Nanobody side chains against a nuclear transport factor 2 family protein

This site posed the problem of covering aromatic rings and a proline-rich loop while also accommodating nearby arginines and a lysine. Nonpolar surface generally favors close packing, whereas charged and polar groups need either water or a suitable partner. The target was a nuclear transport factor 2 family protein from Micromonosporaceae, possibly one domain of it, and the binder was a nanobody. All structures and binding changes here were computed from predicted interfaces, and none was measured.

Target sequence: MTSDVGAQADKAYGLYLGGLRDGQWQGFHEVLADEVDLVWPYPPSAGHYTGADGRQKLMVFLDQFGDEGNRIVESEVLLRVIDGDRVIFEDHGKGTLFRRPYEGRHCIIFVMSDGRVAGFHEYTARVA

Starting nanobody: EVQLVESGGGLVQAGGSLRLSCVASGIIVSRAKMAWYRQPPGNERDWVATIWLRITFYADSVKGRFTVSRDNAKNTLYLQMNSLEPEDTATYYCWDDWDRIWGQGTLVTVSS

A model of the two together, with the target as the first chain:
């Protein structure tokens, strides 16, 4: 037993939260698989992107998110569930979006493959 | 106070094109998640397209035919609609996701 999907997802999630905190996304980019299934299921940002396009869209979005000064600096994990190669993180985050105070609830699903994130699905509900 | 004012709707034949405009005040369009929705007669309001940062999102029904864009100097959001079909007939609304504000809408009628 040489793979640990939970531990691998935890590492990726830590890099993701770090990127949210400081706007530096290179570390998270490096744990993405060559092809990423990117799903944002709800309007107004609904989309399903696959392959190298999914990877590229996710990287570009996160870089731009950070470049515009958006930050989530406090994160509380409410739930962590492992189901096969899928690891689900529900969290409550606080920070600054659009240069205003932000508070939101997030459900993020990582689909893990060979120690890297091959799927990124995110559900968001803004609290404030 | 955020205000959104749509314009550019009208009657157009199937296969034709229109460009809708949404002039914003009280918000900087280039920093916002801005969207277009539409409400067909007798139906619920449906999402059409969004621009956020430099990424655009499209409903499957309009991909390849519609383009959302903005002019930062004019603080204006656009929707270029090409290859229009009768099912594109609707009142089109501009949406500011952060403030959850709608414009008044502009009617597009596509005749067959």
């Amino acid at each position: 037993m040489t793979s640990d999907v939970g531990a691998q997802a935890d590492k990726a999630y830590g890099l993701y939260l770090g990127g949210l905190r400081d706007g530096q996304w290179q570390g998270f980019h490096e744990v993405l698989a060559d092809e990423v299934d990117l799903v944002w299921p709800y309007p107004p940002s609904a989309g399903h992107y696959t392959g190298a396009d999914g990877r590229q869209k996710l990287m570009v979005f996160l870089d731009q998110f950070g470049d515009e000064g958006n930050r989530i600096v406090e994160s509380e994990v409410l739930l962590r569930v492992i189901d096969g190669d899928r690891v689900i993180f529900e969290d409550h985050g606080k920070g600054t979006l659009f240069r205003r105070p932000y508070e939101g609830r997030h459900c993020i699903i990582f689909v893990m493959s060979d120690g890297r994130v091959a799927g990124f699905h995110e559900y968001t509900a803004r609290v404030a | 106070e955020v205000q959104l004012v749509e314009s550019g709707g009208g009657l157009v034949q199937a296969g034709g094109s229109l460009r809708l405009s949404c002039v914003a005040s009280g918000i900087i369009v280039s920093r916002a998640k801005m969207a277009w929705y539409r409400q067909p007669p007798g139906n619920e309001r449906d999402w059409v397209a969004t621009i956020w940062l430099r990424i655009t999102f499209y409903a499957d029904s309009v991909k390849g035919r519609f383009t959302v864009s903005r002019d930062n100097a004019k603080n204006t959001l656009y929707l270029q609609m090409n290859s229009l079909e009768p099912e594109d007939t609707a009142t089109y609304y501009c949406w500011d996701d952060w403030d959850r504000i709608w414009g008044q809408g502009t009617l597009v009628t596509v005749s067959s």

Numbering runs sequentially along each chain, without an antibody scheme. In the starting model, the binder's framework Trp47 and CDR2 Thr50 held the target's Pro44 loop, other CDR2 residues covered target Trp40, Phe61 and Gln64, and CDR3 lay against target Arg100 and Arg126. Every change was made to the binder, and each candidate was compared with the baseline, the best design up to that point.

The first candidate changed threonine 50 to serine, tyrosine 58 to arginine, aspartate 99 to tyrosine and arginine 100 to tyrosine, for a large predicted loss. No reliable binding pose emerged. Thr50 had packed on target Pro44 and hydrogen-bonded to its backbone, while Asp99 had formed a salt bridge with target Arg100. Losing the threonine methyl or the charge pair could have mattered, but the changes could not be separated.

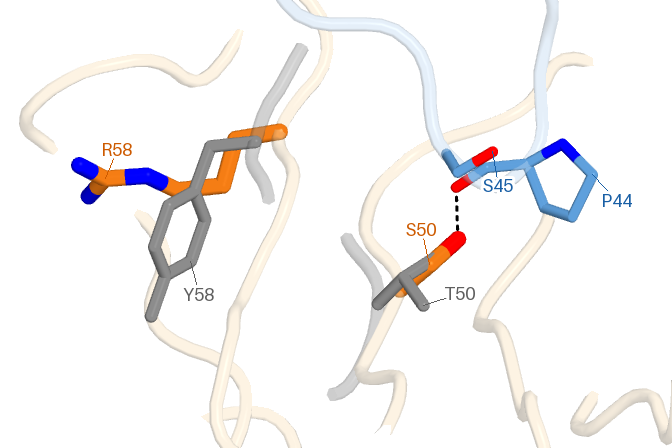
Threonine 50 to serine and tyrosine 58 to arginine near target Pro44 and Ser45, with old side chains gray, new ones orange and target residues blue. Each close-up shows one of several predicted models, with close polar atoms joined by dashes; some don't hold up in repeat predictions, and the text doesn't count them.

Changing tryptophan 98 to tyrosine in CDR3 made the modelled interaction stronger. The indole had packed against target Leu97, Phe98, Arg100 and Arg126. Tyrosine retained the Arg100 packing and a backbone hydrogen bond to Arg126, and added a hydrogen bond to the backbone of target Pro101. That polar anchor apparently outweighed the lost packing, including binder Asp97's contact with target Pro44. Tyr98 entered the baseline.

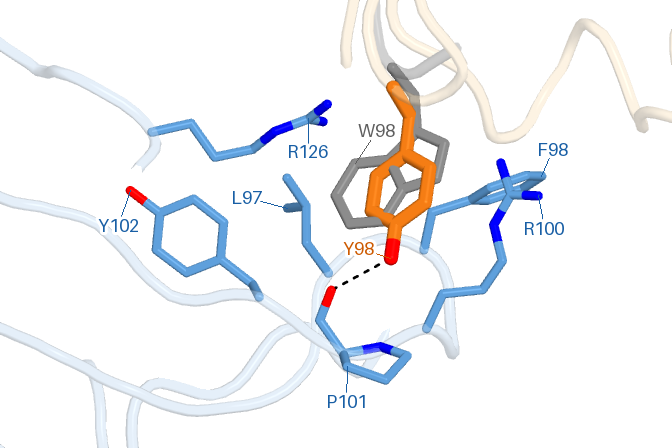
Tryptophan 98 to tyrosine beside target Leu97, Phe98, Arg100, Pro101 and Arg126.

With isoleucine 55 changed to arginine, the modelled interaction became much weaker. This CDR2 residue had rested on target Phe61, and the candidate had no dependable pose. A long, positive side chain was probably hard to accommodate beside a helix that also carried target Lys57.

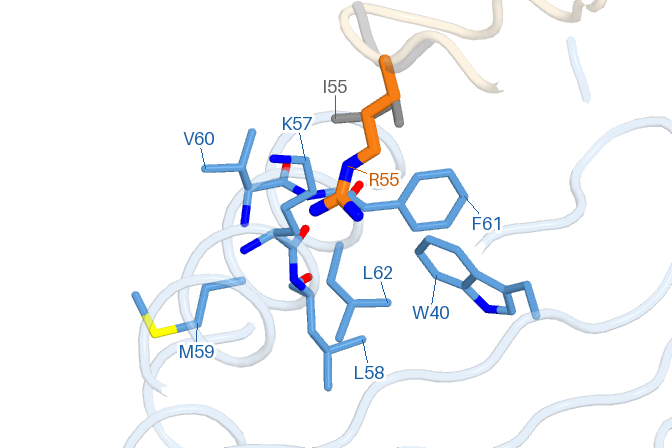
Isoleucine 55 to arginine, overlaid on the earlier pose near target Trp40, Lys57, Val60 and Phe61.

Isoleucine 27 to serine, in CDR1, gave a predicted loss. Isoleucine had only grazed target Arg100, and serine made no lasting contact, although binder Ile55 picked up target Val60. These contacts explained little; Ile27 may have helped shape its own loop.

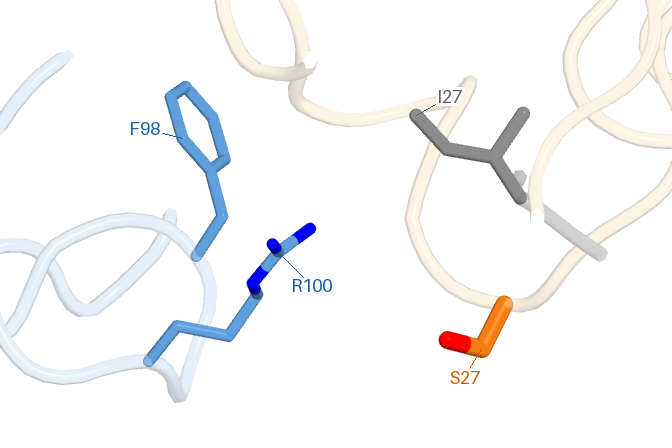
Isoleucine 27 to serine near target Phe98 and Arg100.

A candidate combining leucine 53 to phenylalanine, isoleucine 55 to valine, phenylalanine 57 to valine and aspartate 99 to asparagine produced a large predicted loss. It could not be placed with confidence. Leu53 had fitted among target Phe61, Gln64, Phe65 and Glu68, and Phe57 had covered target Trp40 and Ser45. Added bulk at the former, a missing ring at the latter and the neutralized Asp99 were all plausible causes.

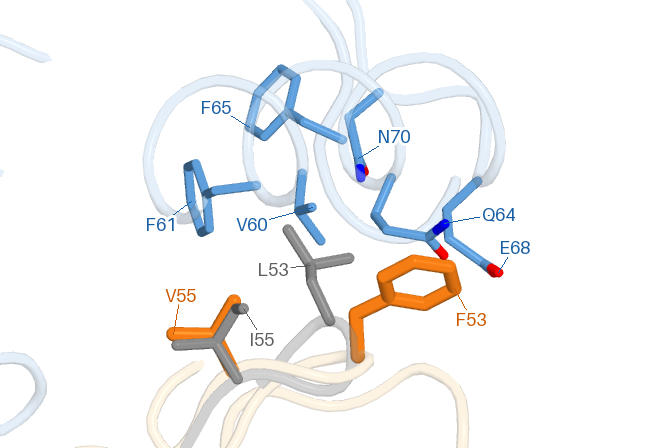
Leucine 53 to phenylalanine and isoleucine 55 to valine, overlaid on the earlier pose near target Phe61, Gln64, Phe65 and Glu68.

Tyrosine 58 to leucine left the modelled interaction essentially unchanged. Neither side chain kept in touch with the target from this CDR2 position, which likely explained the indifference. The baseline retained tyrosine.

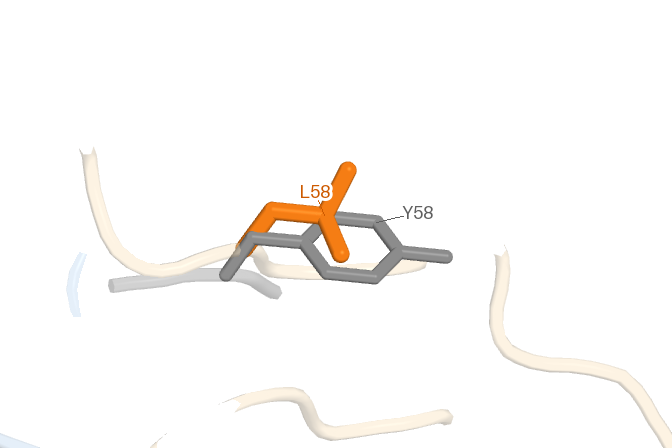
Tyrosine 58 to leucine, with no target residue near enough to draw.

Changing alanine 35 to valine, leucine 53 to tyrosine, arginine 54 to tyrosine and tyrosine 98 to glutamate weakened the modelled interaction sharply. The pose became uncertain. Ala35 had sat at the edge of target Pro44, and Arg54 against target Gln64. Glutamate might seem suited to the target's arginines, but it removed the ring that had packed on target Arg100. Crowding by the larger residues was another possibility.

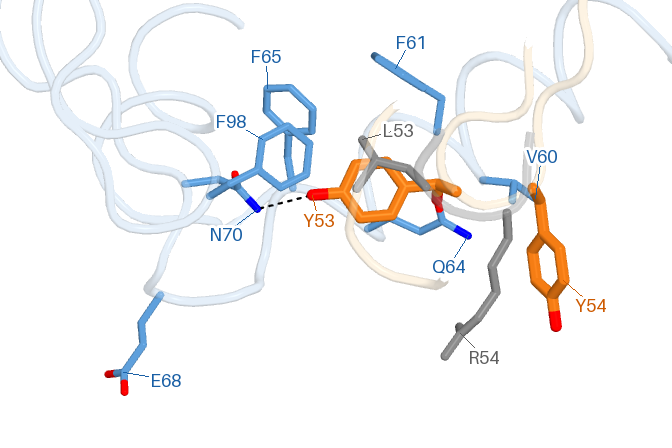
Leucine 53 and arginine 54 each changed to tyrosine, near target Phe61, Gln64, Phe65 and Asn70.

Isoleucine 28 to serine, threonine 50 to isoleucine, arginine 54 to asparagine and aspartate 99 to serine together brought a large predicted loss. No convincing pose remained. Ile28 had made no regular contact, but isoleucine at 50 lacked a hydroxyl for the target's Pro44 backbone, and serine at 99 could not form a salt bridge with target Arg100. Neither effect was isolated.

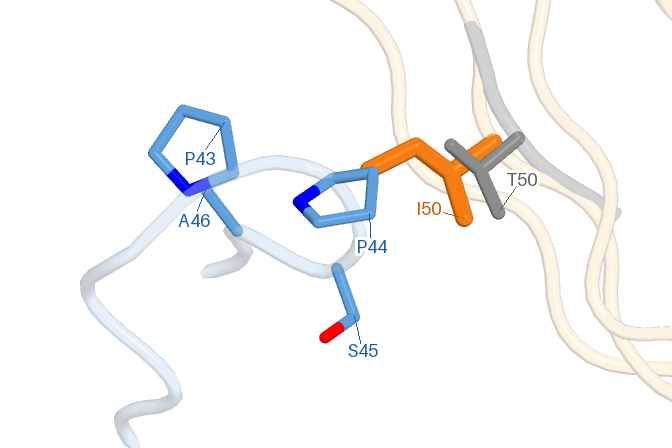
Threonine 50 to isoleucine, overlaid on the earlier pose beside target Pro43, Pro44, Ser45 and Ala46.

When tyrosine 98 was changed to alanine, the modelled interaction grew far weaker. Alanine scarcely reached target Arg100, and the hydrogen bonds to target Pro101 and Arg126 disappeared. Since even the backbone bond went, the ring probably helped hold this part of CDR3 in position.

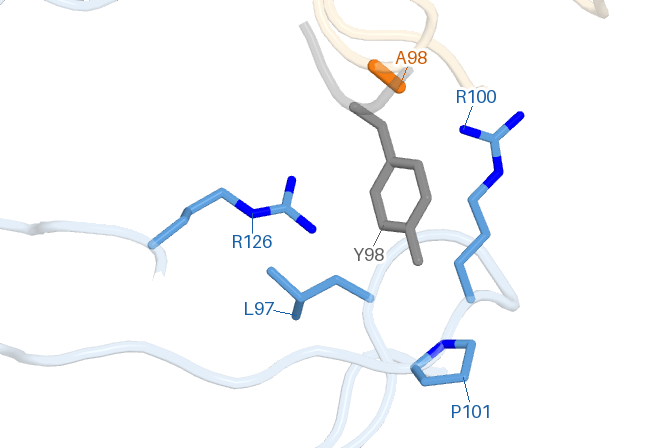
Tyrosine 98 to alanine near target Leu97, Arg100, Pro101 and Arg126.

Another candidate carried phenylalanine 57 to leucine, tyrosine 98 to alanine and aspartate 99 to tyrosine, and the predicted loss was large. Its binding pose was unresolved. Ala98 had been costly alone, so little could be learned about replacing the ring on target Trp40 or the salt bridge to target Arg100.

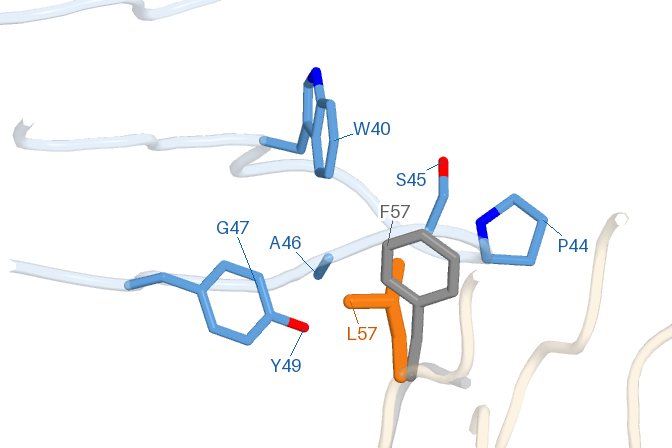
Phenylalanine 57 to leucine, overlaid on the earlier pose near target Trp40, Ser45 and Tyr49.

Isoleucine 27 to arginine made the modelled interaction much weaker. It put a positive charge close to target Arg100, and binder Lys33 lost its hydrogen bond to target Ser45. Repulsion plausibly added to the cost of removing isoleucine already seen with serine, even though an unfavorable pairing of binder Arg31 with target Arg99 was relieved.

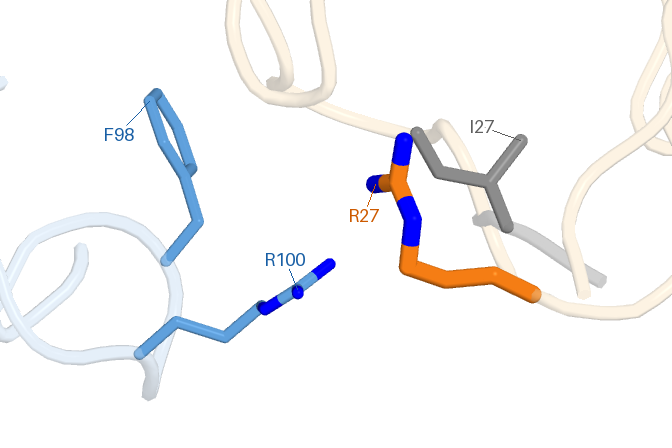
Isoleucine 27 to arginine near target Phe98 and Arg100.

Tryptophan 52 to phenylalanine, in CDR2, yielded a predicted gain. Tryptophan had packed on target Phe61 and Phe65. Phenylalanine kept Phe61 and exchanged Phe65 for target Leu97 and Phe98, suggesting that the smaller ring settled better between the helix and the opposite loop. Phe52 was carried forward.

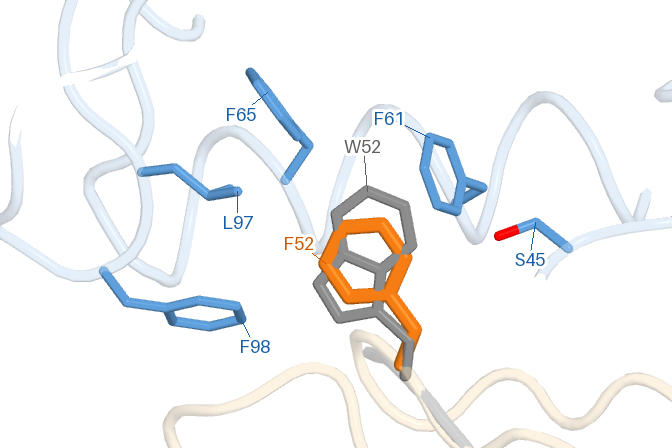
Tryptophan 52 to phenylalanine among target Phe61, Phe65, Leu97 and Phe98.

A change of alanine 32 to isoleucine caused a large predicted loss. Alanine had brushed target Phe98 from CDR1. Isoleucine made only glancing contact with target Phe98 and Arg100, while binder Phe52 lost target Leu97. The branched side chain may have disturbed neighboring packing, though the contacts did not account for so large an effect.

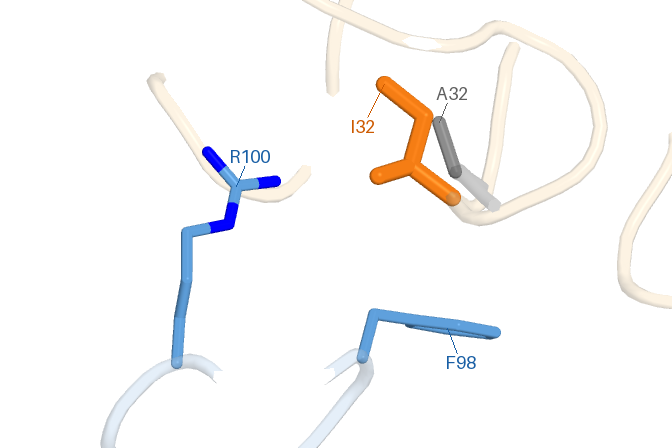
Alanine 32 to isoleucine near target Phe98 and Arg100.

Alanine 32 to aspartate, lysine 33 to tyrosine and aspartate 97 to threonine together strengthened the modelled interaction. Asp32 packed on target Phe98. Tyr33 preserved lysine's contact with target Pro44 and its hydrogen bond to Ser45 while also reaching Phe98, so its ring spanned both target loops. Thr97, like aspartate, only skimmed target Pro44 and Arg126.

Elsewhere, binder Phe52 traded target Leu97 for Phe65, binder Phe57 reached target Phe61, and the backbone of binder Thr56 hydrogen-bonded to target Lys57. Binder Arg31 moved off target Phe98 and away from Arg99. Better packing and less repulsion could both have contributed, with no single change proven responsible. All three joined the baseline.

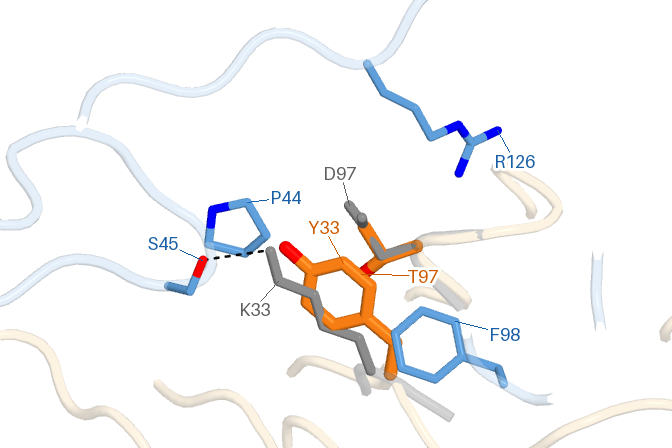
Lysine 33 to tyrosine and aspartate 97 to threonine near target Pro44, Ser45, Phe98 and Arg126.

Changing phenylalanine 52 to methionine, leucine 53 to tyrosine, isoleucine 55 to leucine and phenylalanine 57 to tyrosine gave a large predicted loss. The model found no trustworthy arrangement. These CDR2 residues had collectively covered target Trp40, Val60, Phe61, Gln64, Phe65 and Phe98. The replacements remained largely nonpolar, which suggested that shape mattered as well as hydrophobicity.

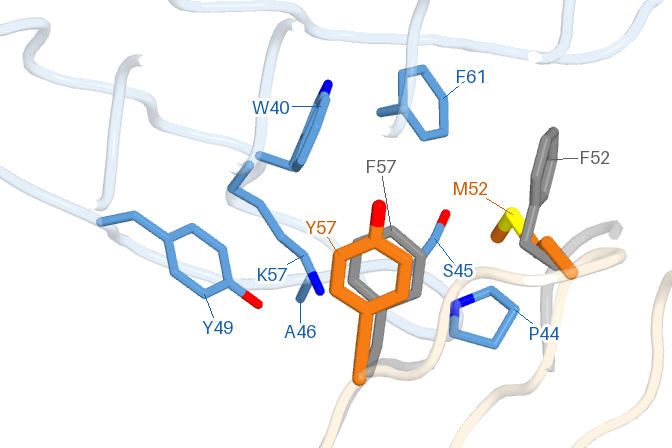
Phenylalanine 52 to methionine and phenylalanine 57 to tyrosine, overlaid on the earlier pose near target Trp40, Ser45 and Phe61.

With aspartate 32 to asparagine, tyrosine 33 to arginine, leucine 53 to valine and isoleucine 55 to serine, the modelled interaction became far weaker. No pose was well supported. The changes removed the ring spanning target Pro44 and Phe98, made CDR1 more positive, and shortened side chains that had met target Gln64 and Phe61. Their separate effects were unknown.

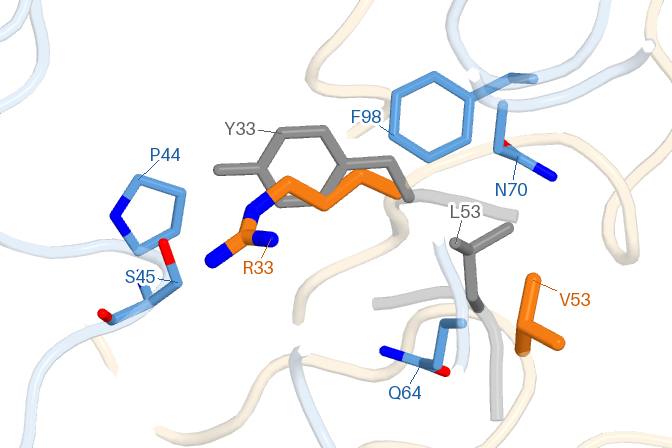
Tyrosine 33 to arginine and leucine 53 to valine, overlaid on the earlier pose near target Pro44, Gln64 and Phe98.

Phenylalanine 57 to serine, on its own, led to a large predicted loss. The ring had packed against target Trp40, Ser45 and Phe61, and without it there was no credible pose. A small polar side chain presumably could not cover this aromatic patch.

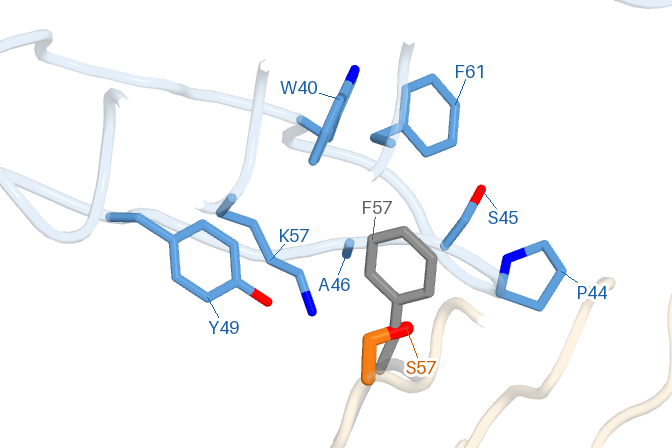
Phenylalanine 57 to serine, overlaid on the earlier pose near target Trp40, Ser45 and Phe61.

Isoleucine 28 to aspartate, arginine 31 to leucine, leucine 53 to glycine and isoleucine 55 to serine combined for a predicted gain. Asp28 came into marginal contact with target Arg100, and Leu31, like arginine before it, stayed clear of the target. Gly53 largely gave up packing on target Gln64, Asn70 and Phe98, while Ser55 exchanged target Val60 and Phe61 for a hydrogen bond to Gln64.

Binder Tyr33 and Phe52 both reached target Leu97, and the Phe52 backbone hydrogen-bonded to target Gln64. Against this, binder Tyr33 and Thr56 lost their hydrogen bonds, and binder Tyr98 lost contact with target Phe98. Smaller side chains may have let CDR2 settle closer, and a more negative CDR1 may have suited the target's arginines. Ser55 had also appeared in a losing combination, so the credit belonged to the set, which became the baseline.

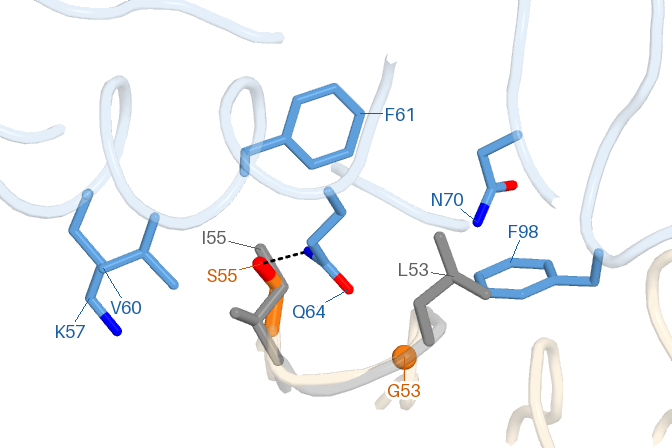
Isoleucine 55 to serine and leucine 53 to glycine near target Val60, Phe61, Gln64 and Phe98.

That design was the best overall, with a confidently modelled interface and a large predicted gain over the start. It carried Asp28, Leu31, Asp32, Tyr33, Phe52, Gly53, Ser55, Thr97 and Tyr98.

Final nanobody: EVQLVESGGGLVQAGGSLRLSCVASGIDVSLDYMAWYRQPPGNERDWVATIFGRSTFYADSVKGRFTVSRDNAKNTLYLQMNSLEPEDTATYYCWDTYDRIWGQGTLVTVSS

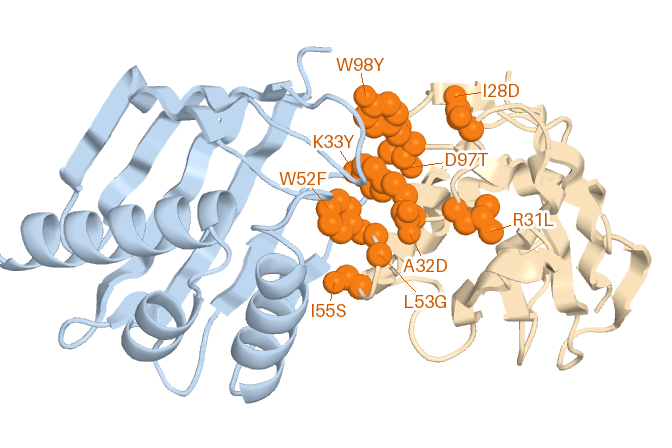
The whole final complex, with the target pale blue, the binder pale orange and side chains that differ from the start as orange spheres.

The predictions favored well-fitted aromatic rings, with the clearest evidence at binder positions 52, 57 and 98. Position 52 preferred phenylalanine to tryptophan among target Phe61, Phe65, Leu97 and Phe98. Position 57 favored keeping phenylalanine over target Trp40. Position 98 preferred tyrosine, which could both pack on target Arg100 and hydrogen-bond to the Pro101 backbone.

Support for the remaining interface was less direct. Binder Trp47 and Thr50 held the target's Pro44 backbone, Arg54 met target Gln64, and Asp99 paired with target Arg100, but none was changed alone. Asp32 and Tyr33 against target Phe98, and small residues at 53 and 55 beside target Gln64, were favored only within combinations. The predictions argued against arginine at binder 27 or 55, serine at 27, isoleucine at 32, and trimming the ring at 57 or 98 to a small side chain.